# Nanobody mutations against a RelE/StbE toxin

The target is a bacterial RelE/StbE replicon stabilization toxin.

Target sequence: MTWTVEWDDRARRELRQLDQQVQRDVLKYFSGRIATGKDPRSFGKPLQHELQGLWRYRIGNYRAICHIDNDHLVVLVVAIGHRRQVYQ

Starting nanobody, numbered sequentially rather than by an antibody scheme: QVQLVETGGGLVQPGGSLRLSCTASGFTFSTNAMTWYRQAPGKQRELVAVITSSTGRTNYTDSVRGRFTISRDNTKNMVYLQMNSLKPEDTAVYYCNVVGSGSWGQGTQVTVSS

Co-folded model of the target and the binder:
């Protein structure tokens, strides 16, 4: 069984709004990390408070907010943006 | 400003059912994943269920899988949680949320007791 990455509508739109090189960096980040076969929690940080139960992934100055679906082995990206804005 | 209003809680016997509703406003509902959380007395708030915007993919915390169903109605800006086979450990205040809301609604109390 292999982990996959899914981009929900908000996150997909936010990704497309980023600079083209940042888009490539983000996609390479997830594809490279997922290719290891390791539990995706091993390269992320759990969030707290109103985001508790979600996970944060750091790509340079950008942050991806994800839900981890253990049942289907999916990293679901629900938001992405600059570190100062994504939690807004 | 994001507003989230939870309704549908109540007192129910073990094995019973409840349907929670969440009315959402202040953001583009149809493109955002929505989440239910719960908080029991003296415990940290925990994620219960998530539903995506694009595919309607759902996922659940292990303790509710098979008993709870999250769903949404984009025409009404509503998300629901159908809770079946309720147990005393499901007793909590239930909240819906979205990334970026900055706050919690008042929630809706679910009490499962004989």
């Amino acid at each position: 069984m292999t982990w996959t990455v899914e981009w929900d509508d908000r996150a997909r739109r936010e990704l497309r709004q980023l600079d083209q090189q940042v888009q490539r960096d983000v996609l390479k980040y997830f594809s490279g990390r997922i290719a290891t076969g390791k539990d995706p929690r091993s390269f992320g940080k759990p969030l707290q408070h109103e985001l508790q139960g979600l996970w944060r992934y750091r790509i340079g100055n950008y942050r991806a907010i994800c839900h981890i679906d253990n049942d289907h082995l999916v990293v679901l990206v629900v938001a992405i943006g600059h570190r100062r804005q994504v939690y807004q | 400003q994001v507003q989230l209003v939870e309704t549908g809680g109540g007192l129910v016997q073990p094995g019973g059912s409840l349907r929670l509703s969440c009315t959402a406003s202040g953001f583009t509902f149809s493109t955002n994943a929505m989440t239910w959380y719960r908080q029991a007395p003296g415990k940290q708030r925990e994620l219960v269920a998530v539903i995506t915007s694009s595919t309607g993919r759902t996922n659940y915390t292990d303790s509710v899988r098979g008993r709870f169903t999250i769903s949404r109605d984009n025409t009404k800006n509503m998300v629901y949680l159908q809770m079946n086979s309720l147990k005393p450990e499901d007793t909590a205040v239930y909240y819906c949320n979205v990334v970026g809301s900055g706050s919690w609604g008042q929630g809706t109390q679910v009490t499962v007791s004989s």

All structures and binding outcomes here are computed predictions, not laboratory measurements.

## Thr31→Asp/Thr55→Ser

In the binder, CDR1's Thr31 shares a backbone hydrogen bond with target Arg10, and CDR2's Thr55 hydrogen-bonds to target Glu6. Is Thr31→Asp/Thr55→Ser at least as good as the starting design?

Result: Yes, it is predicted to be better, and it becomes the parent for further mutations. Asp31 keeps the backbone bond and adds a salt bridge to target Arg13, while Ser55 only grazes Glu6. The new charge pair plausibly helps, though neither mutation is tested alone.

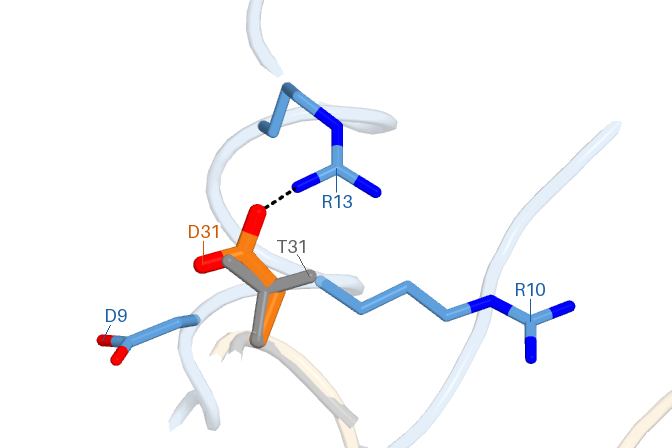
Thr31→Asp, with the old side chain gray, the new one orange, and target Asp9, Arg10 and Arg13 blue. Only one of the repeated predictions is pictured each time, with dashes for its possible hydrogen bonds; some don't hold up in repeat predictions, and the text doesn't count them.

## Asp31→Lys/Ala33→Ser/Arg57→Asn

Binder Asp31 and Arg57 form salt bridges with target Arg13 and Glu6, respectively, and binder Ala33 rests against target Val78. Is Asp31→Lys/Ala33→Ser/Arg57→Asn better than the parent, worse or the same?

Result: Far worse, by prediction. Ser33 gains a hydrogen bond to target Asp8, Lys31 lies against target Asp9, and Asn57 meets target His72. Both salt bridges disappear, which may contribute to the drop.

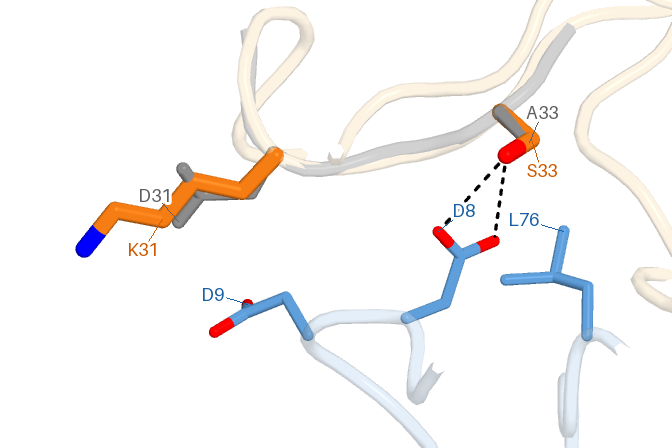
Asp31→Lys/Ala33→Ser near target Asp8, Asp9 and Leu76, with the old binder overlaid on the new pose.

## Thr52→Ala

Thr52, in the binder's CDR2, leans on target Leu76. Does Thr52→Ala improve binding?

Result: Yes, predicted binding goes up, and this variant becomes the parent. Ala52 only brushes target Asp8 and Leu76, so no new contact explains the gain. A smaller, unbranched side chain may let the loop settle more comfortably.

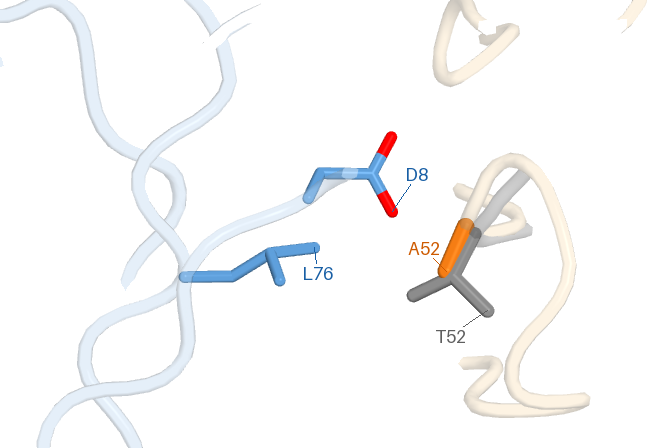
Thr52→Ala beside target Asp8 and Leu76.

## Ala33→Ser

Ala33, in CDR1, touches target Val78 and bonds through its backbone to target Asp8. Does Ala33→Ser damage the interface?

Result: Yes, binding is expected to suffer. Ser33 adds a side-chain hydrogen bond to Asp8 but leaves Val78, and binder Ser53 and Ser54 lose their bonds to target Asp9. In this parent, the new bond apparently does not repay those losses.

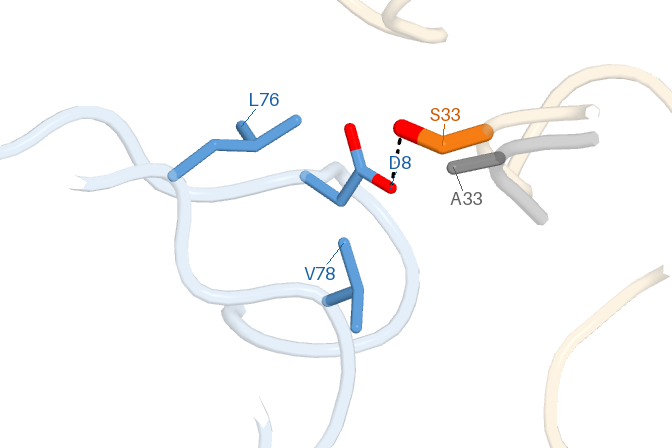
Ala33→Ser with target Asp8, Leu76 and Val78.

## Asp31→Lys/Arg57→Asn/Ser101→Gly

Binder Asp31 pairs with target Arg13, and binder Arg57 with target Glu6 and Asp69, while CDR3's Ser101 has no stable partner. Does Asp31→Lys/Arg57→Asn/Ser101→Gly at least match the parent?

Result: No, it is predicted to fall far short. Asn57 hydrogen-bonds to Glu6 and Gly101 stays unengaged, but those salt bridges are gone. A positive lysine probably suits the neighborhood of target Arg10 and Arg13 poorly, although its effect is not isolated.

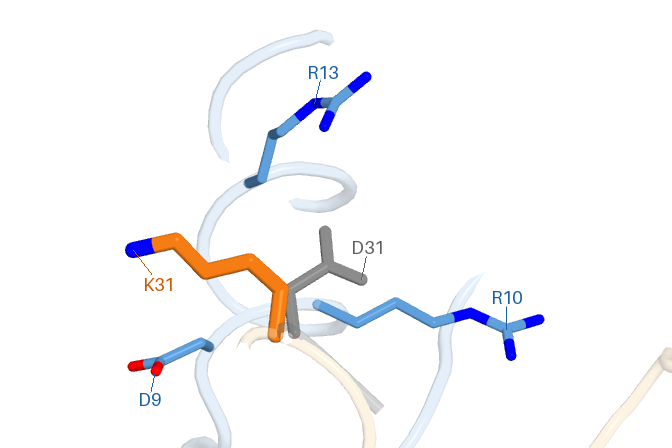
Asp31→Lys near target Asp9, Arg10 and Arg13.

## Ala33→Ser/Arg57→Asn/Gly102→Leu

Binder Ala33 contacts target Asp8 and Val78, Arg57 reaches target Glu6, Asp69 and Val74, and CDR3's Gly102 skims target Glu50. How does Ala33→Ser/Arg57→Asn/Gly102→Leu compare with the parent?

Result: It is predicted to be better, and all three mutations pass into the new parent. Leu102 packs against target Glu50 and Leu51, Ser33 adds a bond to Asp8, and Asn57 meets target His72. Since Ala33→Ser alone is unfavorable, leucine's added packing is a plausible source of the gain.

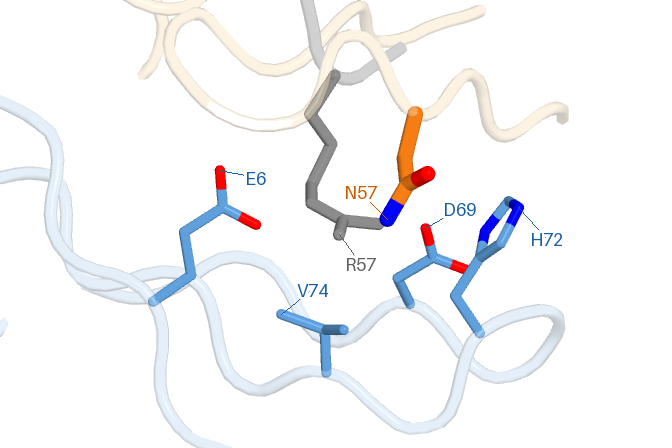
Arg57→Asn with target Glu6, Asp69, His72 and Val74.

## Asp31→Gln/Asn32→Glu

Binder Asp31 now shares a backbone bond with target Asp9 while pairing with target Arg13, and neighboring Asn32 rests on target Arg10. Does Asp31→Gln/Asn32→Glu strengthen binding?

Result: No, modelled binding weakens. Gln31 keeps only packing against Asp9. Glu32 takes over the Arg13 salt bridge but sits near target Asp8, where repulsion may make this a poorer place for a negative charge.

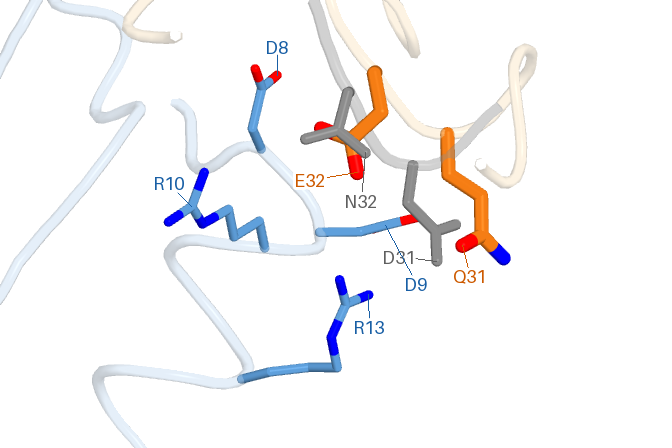
Asp31→Gln/Asn32→Glu beside target Asp8, Asp9, Arg10 and Arg13.

## Ser33→Tyr

Binder Ser33 holds target Asp8 through both backbone and side chain. Does Ser33→Tyr harm the interface?

Result: Yes, predicted binding suffers greatly. Tyr33 reaches target Leu54, His67, Leu76 and Val78, but the side-chain bond to Asp8 goes, as do binder Asp31's backbone bond and Asn32's packing. The bulky ring may gain its contacts by displacing the rest of CDR1.

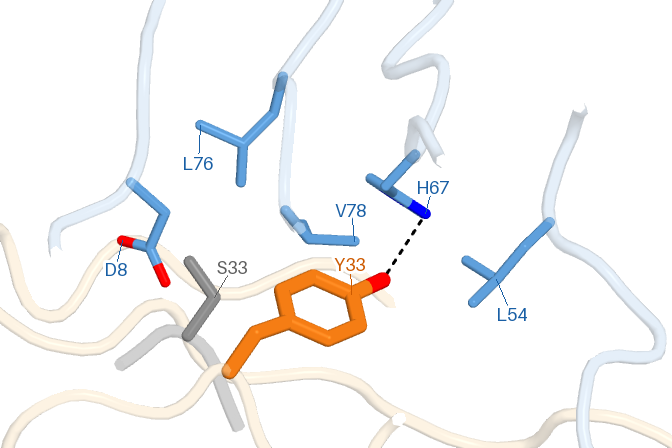
Ser33→Tyr among target Asp8, Leu54, His67, Leu76 and Val78.

## Thr28→Asp/Ala52→Thr/Asn57→Lys

Binder Thr28 has no lasting contact, Ala52 grazes target Glu6 and Leu76, and Asn57 touches target His72. Does Thr28→Asp/Ala52→Thr/Asn57→Lys meet the parent's standard?

Result: No, the prediction puts it far below. Lys57 forms a salt bridge with Glu6, Thr52 meets Leu76, and Asp28 stays free. Binder Asp31 and Leu47 lose backbone bonds to the target, suggesting an unfavorable shift in fit.

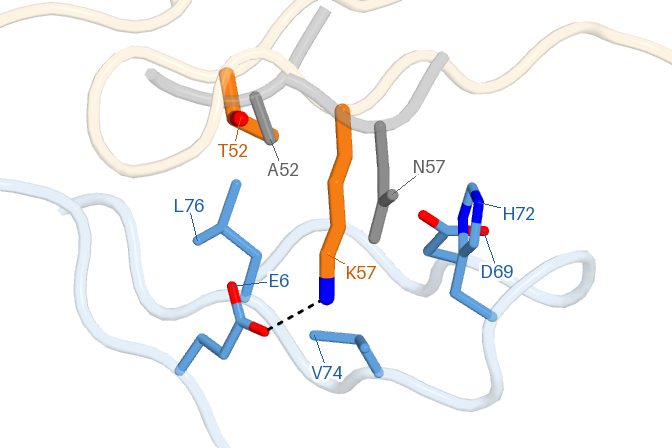
Asn57→Lys and Ala52→Thr with target Glu6, Asp69, His72, Val74 and Leu76.

## Ala52→Thr

Binder Ala52 makes only faint contact with target Glu6 and Leu76. Is Ala52→Thr alone better, worse or the same?

Result: Far worse in the prediction. Thr52 presses on Leu76, and although some bonds form elsewhere, binder Asp31 and Leu47 again lose their backbone bonds. Alanine is thus preferred in two backgrounds, probably because room here is limited.

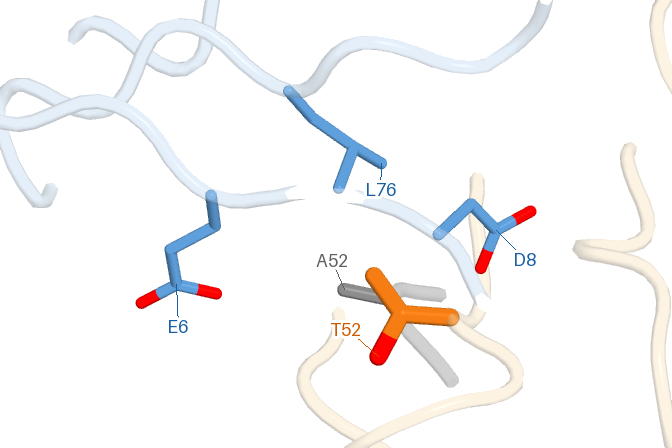
Ala52→Thr near target Glu6, Asp8 and Leu76.

## Ser54→Arg/Ser101→Gly/Leu102→Val

Binder Ser54 skims target Glu6 and Trp7, Ser101 brushes target Leu51, and Leu102 covers target Glu50 and Leu51. Does Ser54→Arg/Ser101→Gly/Leu102→Val bind better?

Result: No, predicted binding stays about the same, and the parent is kept. Val102 preserves leucine's contacts, and Gly101 touches little. Arg54 pairs with target Asp9 but approaches target Arg12, so attraction and repulsion may cancel.

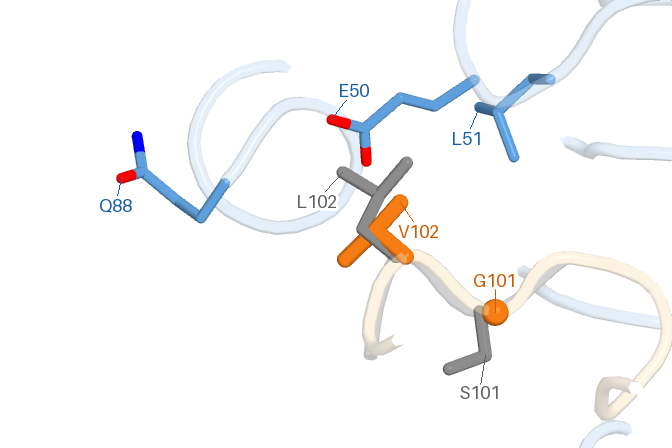
Leu102→Val and Ser101→Gly with target Glu50, Leu51 and Gln88.

## Ser53→Tyr/Asn59→Tyr

In CDR2, Ser53 hydrogen-bonds to target Asp8, and Asn59 to target Asp69 and Asp71. Does Ser53→Tyr/Asn59→Tyr damage the interface?

Result: Yes, binding is expected to suffer badly. The variant cannot be placed reliably on the target, so its contacts are unknown. Large rings may not fit where small polar groups serve, but neither mutation can be singled out.

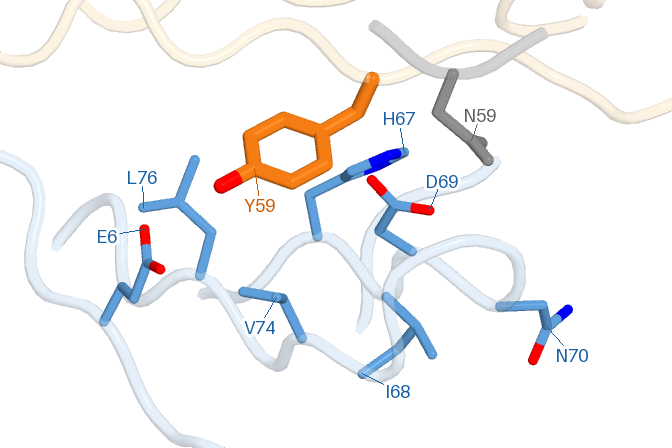
Asn59→Tyr with target Glu6, His67, Asp69, Val74 and Leu76.

## Leu102→Gly

Binder Leu102 lies against target Glu50 and Leu51. Is Leu102→Gly at least as good as the parent?

Result: No, it is predicted to fall short. Gly102 scarcely reaches Glu50, and binder Leu47 loses its backbone bond to target Gln52. This single reversal supports the idea that hydrophobic packing at binder position 102 helps.

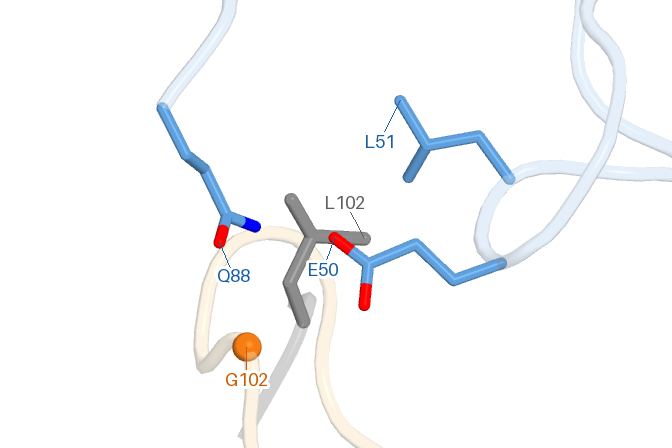
Leu102→Gly beside target Glu50, Leu51 and Gln88.

## Asn32→Lys/Asn57→Thr/Gly100→Pro

Binder Asn32 touches target Arg10, Asn57 touches target His72, and CDR3's Gly100 grazes target Leu51, Leu54 and Val78. Where does Asn32→Lys/Asn57→Thr/Gly100→Pro stand against the parent?

Result: It is computed to be far worse. Thr57 retains His72, Pro100 meets target Ile65, Ala79 and Tyr87, and Lys32 sits close to target Arg13. Charge repulsion or a proline-constrained CDR3 could be responsible.

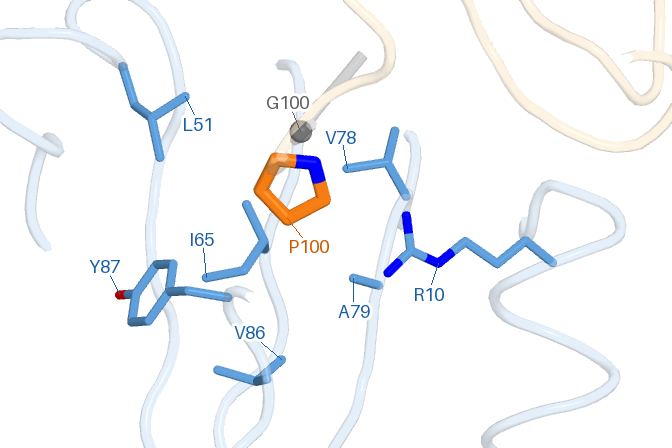
Gly100→Pro among target Arg10, Leu51, Ile65, Ala79 and Tyr87.

## Asp31→Val/Ser55→Asn/Gly100→Gln

Binder Asp31 engages target Asp9 and Arg13, Ser55 now hydrogen-bonds to target Glu6, and Gly100 skims hydrophobic target residues. Does Asp31→Val/Ser55→Asn/Gly100→Gln improve binding?

Result: No, predicted binding drops sharply. Gln100 bonds to the backbone of target Val86, but Val31 merely rests on Asp9, and Asn55 hardly reaches Glu6. The lost polar contacts may outweigh those gained.

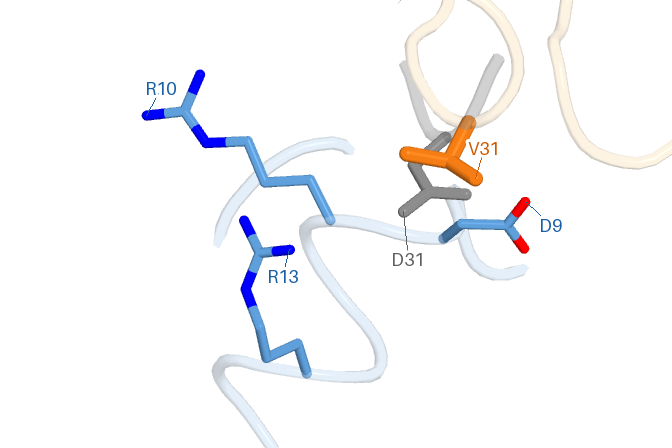
Asp31→Val near target Asp9, Arg10 and Arg13.

## Asn57→Arg/Thr58→Ala/Leu102→Ser

Binder Asn57 contacts target His72, Thr58 brushes target Asp69 and His72, and Leu102 covers target Glu50 and Leu51. Does Asn57→Arg/Thr58→Ala/Leu102→Ser weaken the interface?

Result: Yes, modelled binding suffers heavily. Arg57 regains its salt bridge to target Glu6 and Ala58 changes little, but Ser102 disengages and binder Trp104 loses its bond to Glu50. Losing leucine probably contributes, as it does in Leu102→Gly.

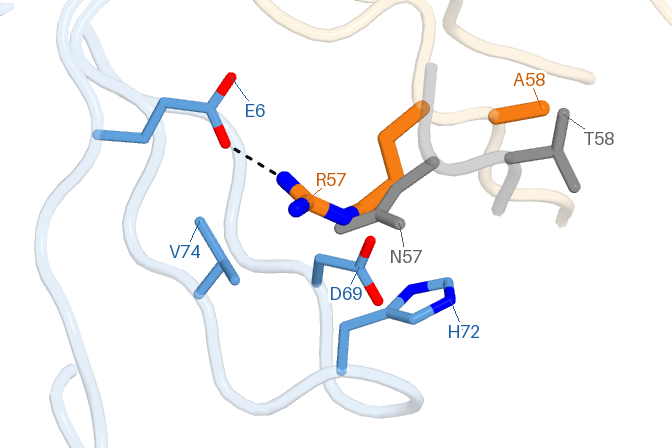
Asn57→Arg/Thr58→Ala with target Glu6, Asp69, His72 and Val74.

## Asp31→Thr/Ser33→Ala/Gly100→Leu

Binder Asp31 pairs with target Arg13, Ser33 bonds to target Asp8, and Gly100 makes only glancing contacts. Does Asp31→Thr/Ser33→Ala/Gly100→Leu keep up with the parent?

Result: No, it is predicted to fall far behind. Leu100 reaches target Leu51 and Ile65, but Thr31 lacks the salt bridge and Ala33 the side-chain bond. The added hydrophobic contact apparently cannot compensate, and bulk at position 100 may itself be costly.

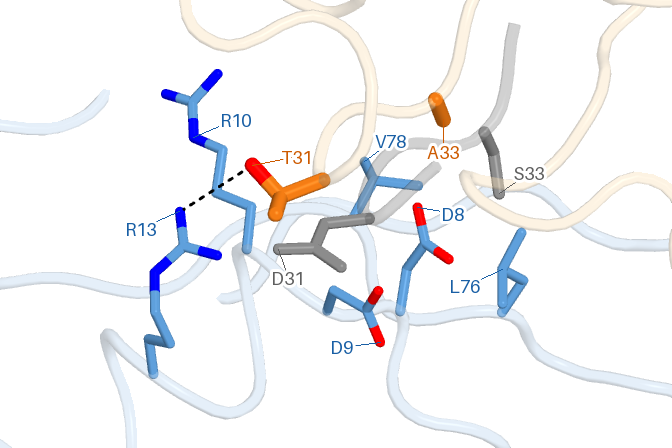
Asp31→Thr/Ser33→Ala with target Asp8, Asp9, Arg10, Arg13, Leu76 and Val78.

## Gly100→Ile/Ser101→Gly

Binder Gly100 lightly touches target Leu51, Leu54 and Val78, and Ser101 also skims target Leu51. Is Gly100→Ile/Ser101→Gly better, worse or the same?

Result: Far worse, by prediction. Ile100 contacts target Arg10, Val78, Ala79 and Tyr87, while binder Asn32 leaves Arg10 and binder Asp31 loses its backbone bond. Ser101→Gly also occurs in a neutral variant, so crowding by isoleucine is the likelier cause.

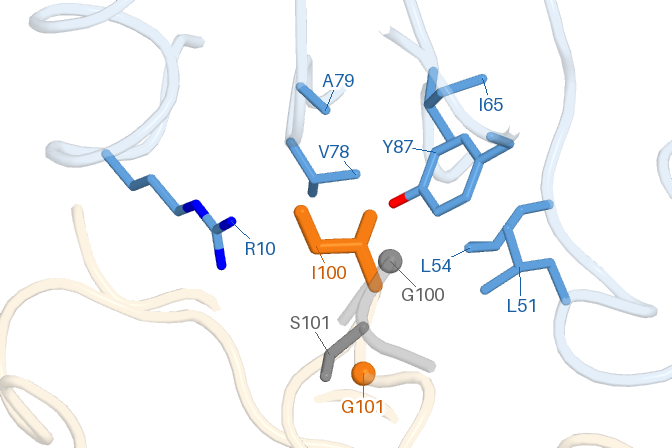
Gly100→Ile/Ser101→Gly among target Arg10, Leu51, Val78, Ala79 and Tyr87.

## What the predictions favor

The best design carries Thr31→Asp/Ala33→Ser/Thr52→Ala/Thr55→Ser/Arg57→Asn/Gly102→Leu. It is predicted to bind far better than the starting nanobody, with a confidently modelled interface.

Final sequence: QVQLVETGGGLVQPGGSLRLSCTASGFTFSDNSMTWYRQAPGKQRELVAVIASSSGNTNYTDSVRGRFTISRDNTKNMVYLQMNSLKPEDTAVYYCNVVGSLSWGQGTQVTVSS

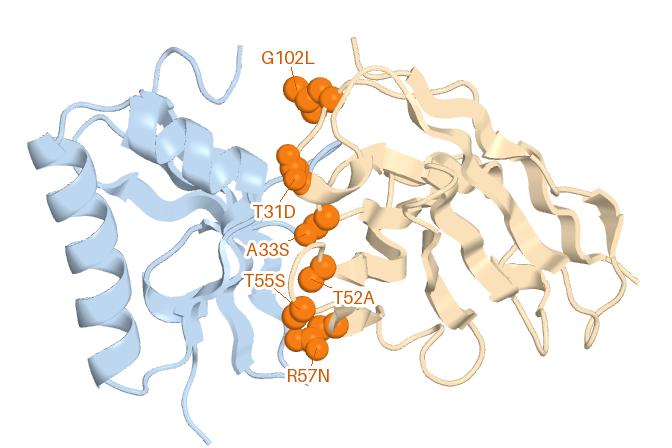
The whole final complex, with the target pale blue, the binder pale orange and the mutated side chains as orange spheres.

The predictions favor an acidic residue at binder position 31, facing target Arg13, and compact polar residues along the target's acidic surface. Binder Ser33 and Ser53 bond to target Asp8, Ser55 to target Glu6, and Asn59 to target Asp69 and Asp71. Ser33 has no demonstrated benefit of its own. The framework also contributes, with Tyr37 and Leu47 holding target Gln52, Arg65 pairing with target Asp71, and Trp104 meeting target Glu50.

The clearest preferences, supported by single mutations, are alanine over threonine at binder position 52, beside target Leu76, and leucine over glycine at 102, against target Glu50 and Leu51. Valine may also serve at 102.

The predictions disfavor tyrosine at binder position 33. Every variant that replaces Asp31, charges position 32 or enlarges Gly100 also fares worse, though always alongside other mutations. Extra contacts from a larger side chain seem to be worth little when they disturb the fit of CDR1.